# Reshaping a nanobody against a DUF732 domain-containing protein

The nanobody covers a largely helical surface of its target, a DUF732 domain-containing protein. Glycine and alanines lie among larger hydrophobic side chains there, along with several glutamates and lysines.

Target sequence: MRVTASLATLLILVGCGSSEDENKLTTKDKAYVKVVREEITGVQDMSDEKLVALAITACEVSSSGENFFETIRKISAYNLTESDASYLTGAAFAAYCPENLEKLDQ

Starting nanobody: QWQLVESGGGLVQAGGSLRLSCTASGFTEPINFMGWYRQTAGNEREWVAFIFRERFTVYADSVKGRFTISRDNAKNTVYLQMNSLKPEDTAVYYCAAAVFNPNGKLHWGQGTPVTVSS

The two are predicted to dock like this:
């Protein structure tokens, strides 16, 4: 007997954000982008949204357990010098994940 | 080489005010970050407030609206104006500073004790 009784109607719970204001930058985001663009040249071709996303990536990498040096190395893979990556990473910590600033001491 | 010197700590009654200051010396590059952390006995240090290149100030939720961080024109000196102090603000307050480069470190002062009595 082939009765396909599917009681599980799968609701597609897409992490909401595809119809959100994903390109809107907060006041904090705009301040961060301004500071970073004033201080490093390797980001001239990155969009503001990419810069903010990279800052969040730096926070996530650091929060996953990587030390500051390893975080810089991962960030530099986005076509940045180590100097530019170190500045961007430090600025990202200051702006978005201040708890990671103690990682500079390690 | 580098040295961070805090001052302004002490004993104050709840509702009172204190102003901390911190002067950095011995740095050869412009300091990107200056700020304040605090620590109570037996706990991890927690960040309180910091200033990034005179443009970007950030406050912990527990101090927002009561504390103000500022940096003077002489550079390398940061202040923390602490108003409406509460007993839970009692801690050793540490100045911290960094230059964001590949060899960068977070540098710490010796700490200045703040006691807020009921």
């Amino acid at each position: 007997m082939r009765v396909t009784a599917s009681l599980a109607t799968l609701l597609i719970l897409v992490g909401c954000g595809s119809s959100e204001d994903e390109n809107k930058l907060t006041t904090k985001d705009k301040a961060y982008v301004k500071v970073v663009r004033e201080e490093i040249t390797g980001v001239q071709d990155m969009s503001d949204e990419k810069l903010v996303a990279l800052a969040i990536t730096a926070c996530e990498v650091s929060s996953s357990g990587e030390n500051f040096f390893e975080t810089i190395r991962k960030i530099s893979a986005y076509n940045l010098t180590e100097s530019d990556a170190s500045y961007l990473t430090g600025a990202a910590f200051a702006a978005y994940c201040p708890e990671n600033l103690e990682k500079l001491d390690q | 080489q580098w040295q961070l010197v805090e001052s302004g700590g002490g004993l104050v009654q709840a509702g009172g005010s204190l102003r901390l200051s911190c002067t950095a010396s011995g740095f050869t590059e412009p300091i990107n970050f200056m700020g304040w952390y605090r620590q109570t006995a037996g706990n991890e240090r927690e960040w309180v407030a910091f200033i990034f290149r005179e443009r970007f100030t950030v406050y912990a939720d527990s101090v927002k609206g009561r504390f103000t961080i500022s940096r003077d024109n002489a550079k390398n000196t940061v202040y923390l104006q602490m108003n409406s102090l509460k007993p839970e603000d009692t801690a050793v307050y540490y100045c911290a500073a960094a230059v964001f480069n590949p060899n960068g470190k977070l540098h710490w002062g010796q700490g200045t004790p703040v006691t807020v009595s009921s």

All structures and outcomes here are computed rather than measured, with each mutation judged from a predicted interface. Numbering runs sequentially along each chain and follows no antibody scheme. Mutations are always in the binder, and each variant is built on and compared with the reference, the best design so far.

1. What does F56L+G104A do to the starting design? F56 in CDR2 rests on target K28, A31 and A95, while G104 in CDR3 only grazes target F68 and L104. Result: Predicted affinity is much higher, and this variant becomes the reference. L56 fits against target A31, Y32, V35 and A95, and the methyl group of A104 meets target F68 and L104. Both mutations plausibly improve hydrophobic fit, though their shares cannot be separated.

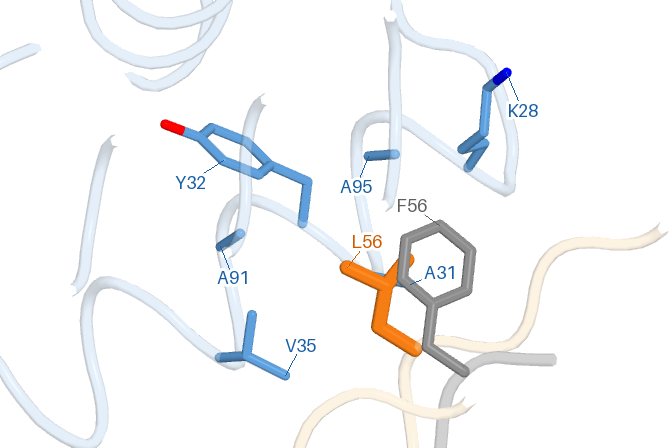
F56L beside target A31, Y32, V35 and A95, with the old side chain gray, the new one orange and target residues blue. Throughout, dashed lines are the polar contacts of just the one model drawn; the discussion ignores those that don't recur across predictions.

2. How does F33L fare in CDR1, where phenylalanine touches target A94 and L101? Result: The variant is predicted to bind better and is carried forward. L33 keeps target L101, while binder F52 picks up target A94 and binder V58 reaches target P98. The smaller side chain may let CDR2 settle closer.

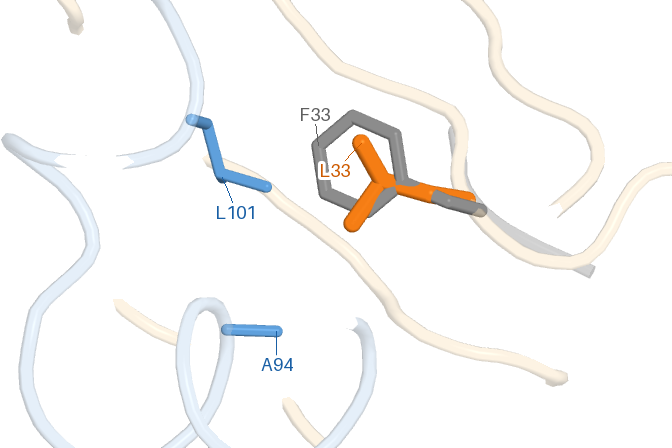
F33L with target A94 and L101.

3. What follows from V58A+K105S? V58 in CDR2 lies against target P98, and K105 in CDR3 hardly reaches target L104. Result: The modelled interface deteriorates. A58 still meets target P98, S105 brushes target L104 and Q106, and binder P102 loses target S83. Less hydrophobic bulk at position 58 could matter, but neither mutation is tested alone.

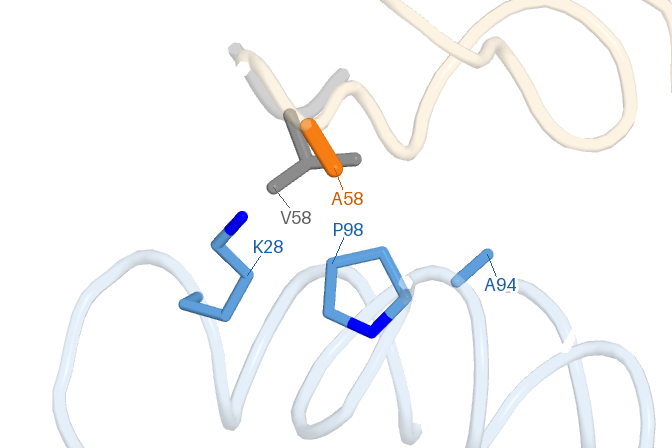
V58A with target K28, A94 and P98.

4. What do two tyrosines, R55Y+A104Y, do? R55 in CDR2 lies on target V35 and the like-charged K34 and forms a salt bridge with target E38; A104 touches target F68. Result: Predicted affinity is about the same, and the reference stays. Y55 keeps the packing without the salt bridge. Y104 contacts target F68 and L104 and hydrogen-bonds to the backbone of target L101. Gains and losses may cancel.

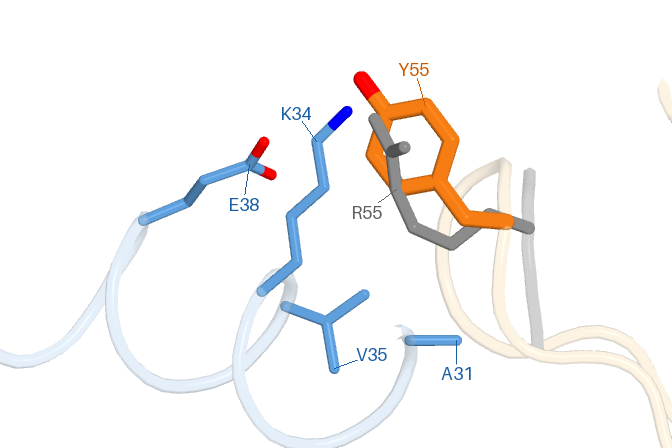
R55Y with target A31, K34, V35 and E38.

5. How about R55T+P102I? R55 sits near both target K34 and E38, while P102 in CDR3 rests on target E82 and S83. Result: This pair comes out ahead in the prediction and joins the reference. T55 scarcely touches the target, I102 keeps only target E82, and binder L56 gains target A91. Relief of charge repulsion or a freer CDR3 backbone might help, but the contacts offer no clear explanation.

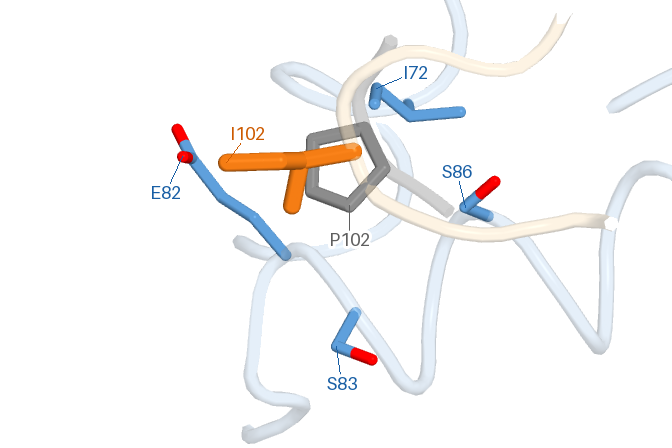
P102I with target I72, E82, S83 and S86.

6. What happens with F100L+A104G? F100 in CDR3 sits among target F68, S86, G90 and L104, and A104 also meets target F68 and L104. Result: Predicted affinity is much lower. L100 contacts target Y87 and G90, G104 makes only glancing contact, and binder F50 loses target P98. Shrinking both side chains probably leaves the target's F68 and L104 patch poorly covered.

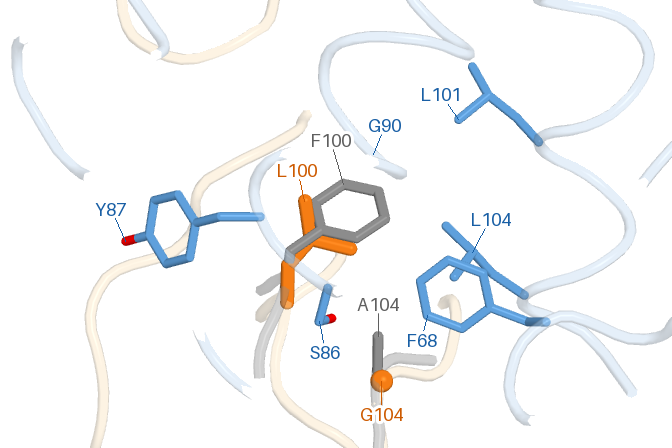
F100L+A104G with target F68, Y87, G90 and L104.

7. Where does F52N+F100W lead? F52 in CDR2 spans target V35, Y87, G90, A91 and A94, and F100 shares target G90. Result: The variant is predicted to bind far worse. W100 makes broad contact but misses target F68, and N52 merely skims target V35. Binder R53 also loses its salt bridge to target E38 and hydrogen bond to target Y87. A small polar amide seems a poor cover for this hydrophobic surface, although the tryptophan may contribute too.

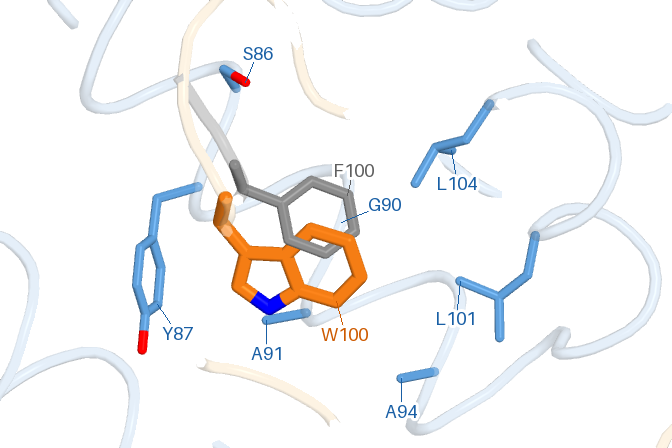
F100W with target Y87, G90, A91, L101 and L104.

8. What about two serines, F52S+R53S? Next to the F52 ring, R53 lies along target V35 and Y87, hydrogen-bonds to that tyrosine, and forms salt bridges with target E38 and E39. Result: The modelled interface deteriorates sharply. S52 only grazes target V35, and S53 has no lasting contact. Serine appears too short to replace either the ring's packing or the arginine's reach, and it carries no charge.

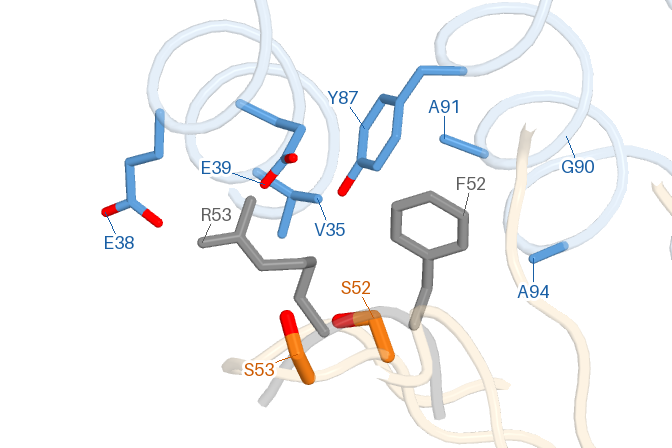
F52S+R53S with target V35, E38, E39, Y87 and A91.

9. How does L33F+L56I compare? L33 touches target L101, and L56 lies among target A31, Y32, V35, A91 and A95. Result: It comes out far behind in the prediction. F33 still meets target L101, and I56 trades target A91 for A94, changes too modest to explain the drop. The pair undoes the favorable mutation of variant 2, and isoleucine's branching near the backbone may add a cost.

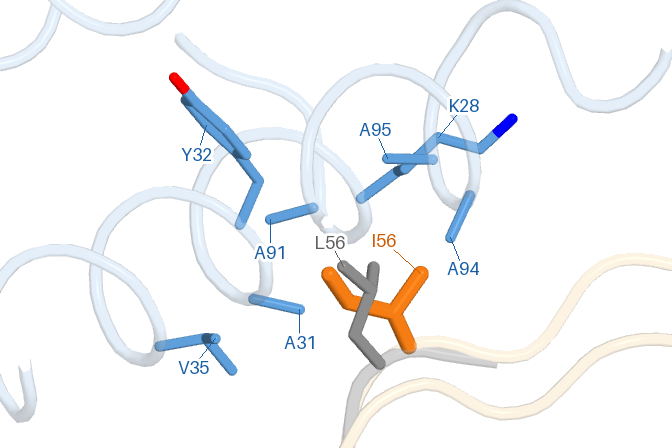
L56I with target A31, Y32, V35, A91, A94 and A95.

10. What do the polar mutations I102R+A104S bring? I102 contacts target E82, and A104 contacts target F68 and L104. Result: The prediction is essentially level, so the reference stands. Both residues keep their packing, while R102 adds a salt bridge to target E82 and S104 a hydrogen bond to target S86. These bonds may only repay the cost of taking polar groups out of water.

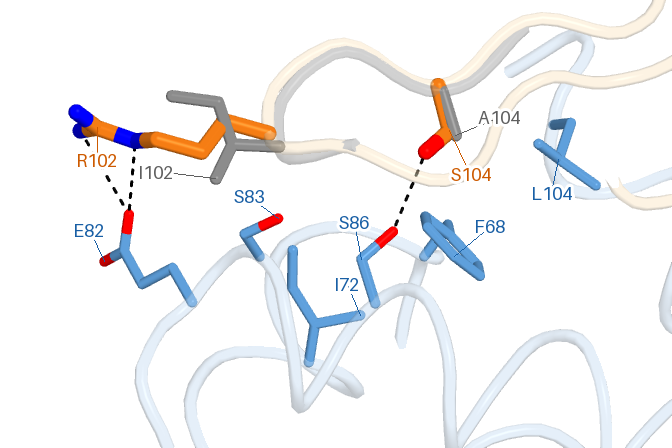
I102R+A104S with target F68, E82, S86 and L104.

11. Does K105R matter, given that the lysine just brushes target L104? Result: Predicted affinity hardly moves, and lysine stays. Arginine makes the same faint contact with the same charge, so the target probably sees little difference.

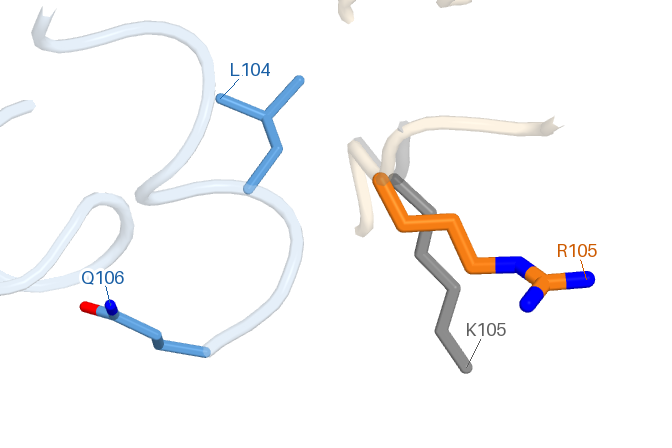
K105R with target L104 and Q106.

12. What comes of A98Y+F100P in CDR3? A98 scarcely reaches target L104, whereas F100 lies against target F68, S86, G90 and L104. Result: The variant is predicted to bind much worse. The nanobody shifts position, with Y98 on target F68, F69, I72 and S86, and P100 on target E82. Binder F52 loses target V35 and A94, and binder F50 loses target P98. The remodelled loop seems to gain its contacts at CDR2's expense.

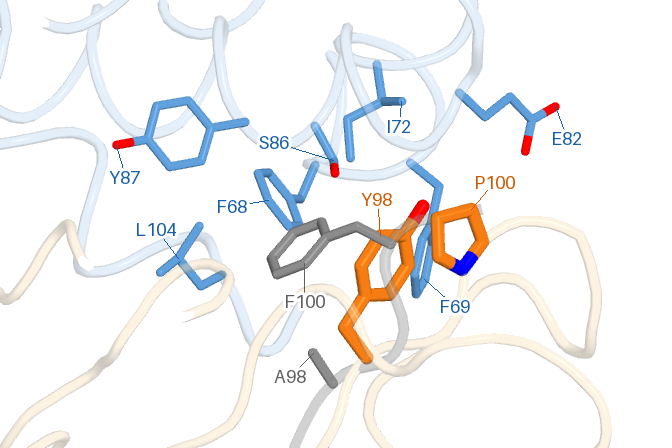
A98Y+F100P with target F68, F69, I72, E82 and S86.

13. How do larger side chains, F52Y+L56W, behave? F52 and L56 both touch target V35 and A91, with L56 also reaching target Y32. Result: Predicted affinity is far lower. Y52 hydrogen-bonds to target Y87 but gives up target G90 and A94, and W56 loses target Y32, V35 and A91. Binder R53 loses its own hydrogen bond to target Y87. The extra bulk probably disturbs a close fit.

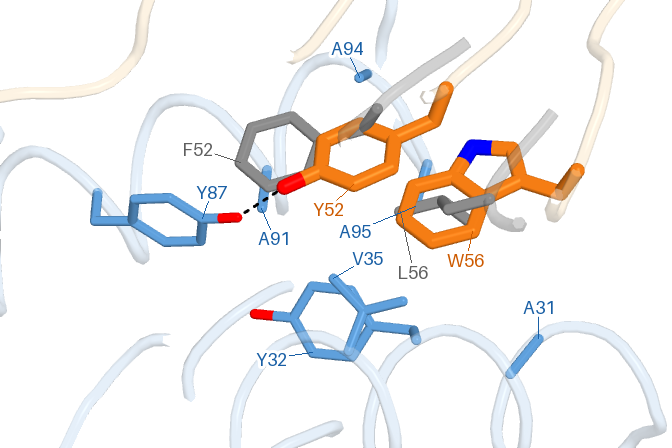
F52Y+L56W with target Y32, V35, Y87, A91 and A94.

14. What is the effect of I102L, where isoleucine leans on target E82? Result: The two designs are about even in the prediction, and isoleucine remains. Leucine keeps that contact, although binder A104 loses target L104. Together with variant 10, this suggests that position 102 accepts several shapes.

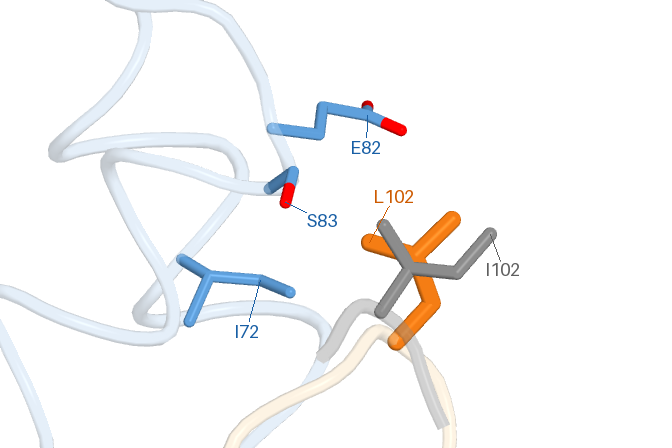
I102L with target I72, E82 and S83.

15. What does F100Q+A104I do where both original residues meet target F68 and L104? Result: The modelled interface deteriorates greatly. I104 keeps those contacts, but Q100 rests only on target Y87. Binder F50 loses target P98, and binder R53 loses its salt bridge to target E38. Polar glutamine is probably a poor substitute for the ring, though isoleucine may share responsibility.

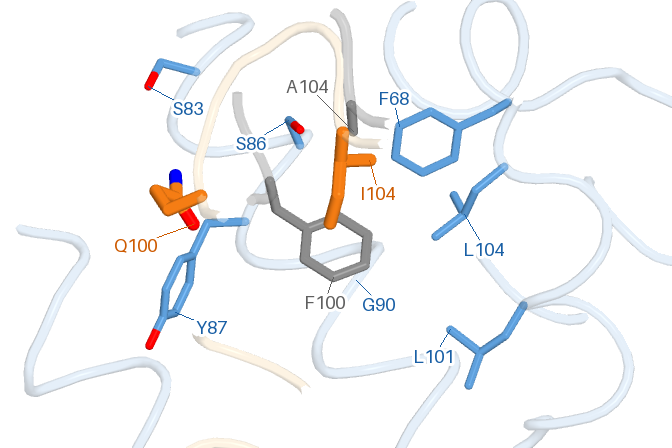
F100Q+A104I with target F68, S86, Y87, G90 and L104.

16. And F100L+K105L? F100 reaches from target G90 to F68 and L104, while K105 only skims target L104. Result: This variant is predicted to bind worse. L100 contacts target F68, S86, Y87 and G90 but not L104, and L105 meets target D105. The loss is milder than in variant 6, perhaps because binder A104 is retained.

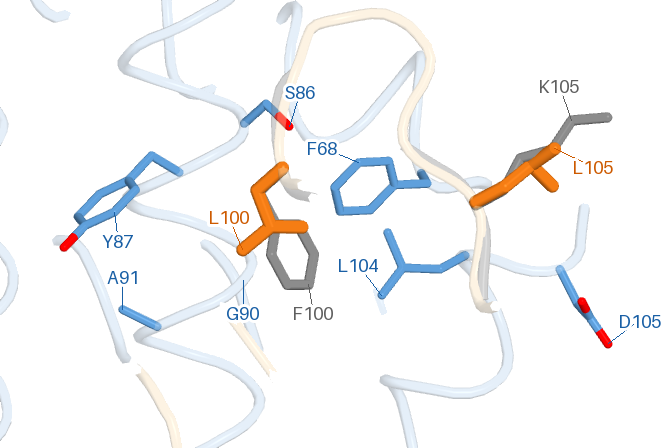
F100L+K105L with target F68, S86, Y87, G90, L104 and D105.

17. What does F100I do alone, replacing the ring that touches target F68, S86, G90 and L104? Result: Predicted affinity is lower. I100 retains only target G90, binder N101 loses its backbone hydrogen bond to target S86, and binder F50 again loses target P98. This single mutation suggests that the ring's shape and reach matter beyond its hydrophobicity.

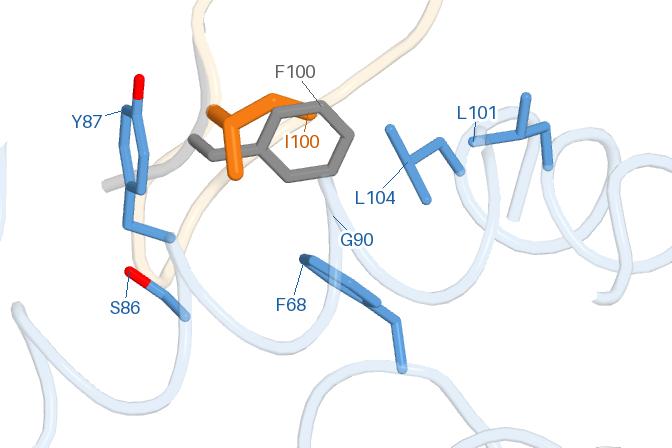
F100I with target F68, S86, G90 and L104.

18. How does K105I fare, exchanging a charged side chain that grazes target L104 for a hydrophobic one? Result: Predicted affinity is practically unchanged, and the reference is kept. I105 lies against target D105 and Q106, while binder W108 moves its hydrogen bond and packing from target D105 to Q106. Contacts at the target's chain end appear to rearrange without net benefit.

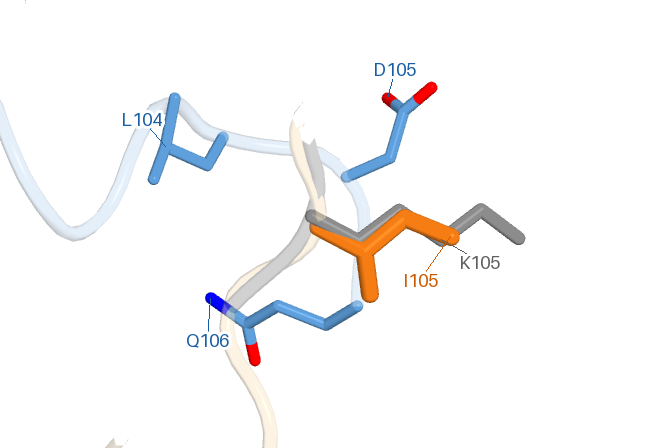
K105I with target L104, D105 and Q106.

The best design overall is variant 5, which carries F33L+R55T+F56L+P102I+G104A. It is predicted to bind far better than the start, and its interface is modelled with confidence.

Final nanobody: QWQLVESGGGLVQAGGSLRLSCTASGFTEPINLMGWYRQTAGNEREWVAFIFRETLTVYADSVKGRFTISRDNAKNTVYLQMNSLKPEDTAVYYCAAAVFNINAKLHWGQGTPVTVSS

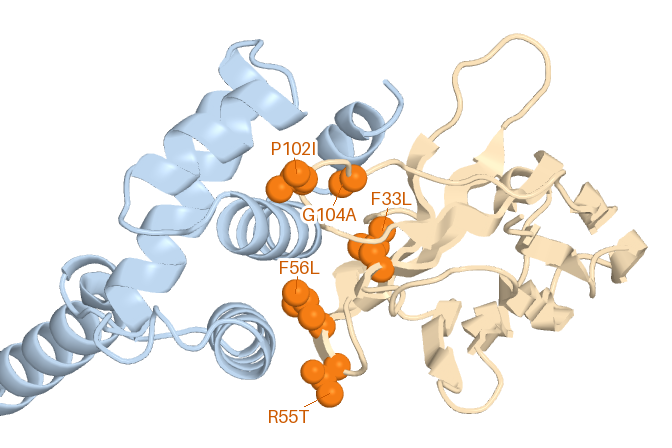
The whole final complex, with the target pale blue, the binder pale orange and side chains that differ from the start as orange spheres.

What, then, does this target want from a binder? The predictions favor closely fitted hydrophobic side chains: binder F52 over target V35, Y87, G90, A91 and A94; binder L56 against target A31, Y32 and A95; and binder F100 reaching target F68, G90 and L104. Beside these, binder R53 pairs with target E38 and E39, though its contribution is never isolated. Leucine is favored over phenylalanine at binder position 33, and alanine appears preferable to glycine at 104, where serine and tyrosine are also tolerated in paired mutations.

Binder positions 55, 102 and 105 seem more permissive, and variants with added polar bonds from 102 or 104 bring no predicted gain. The predictions argue against replacing F100, putting small polar residues at 52, or enlarging 52 and 56 together.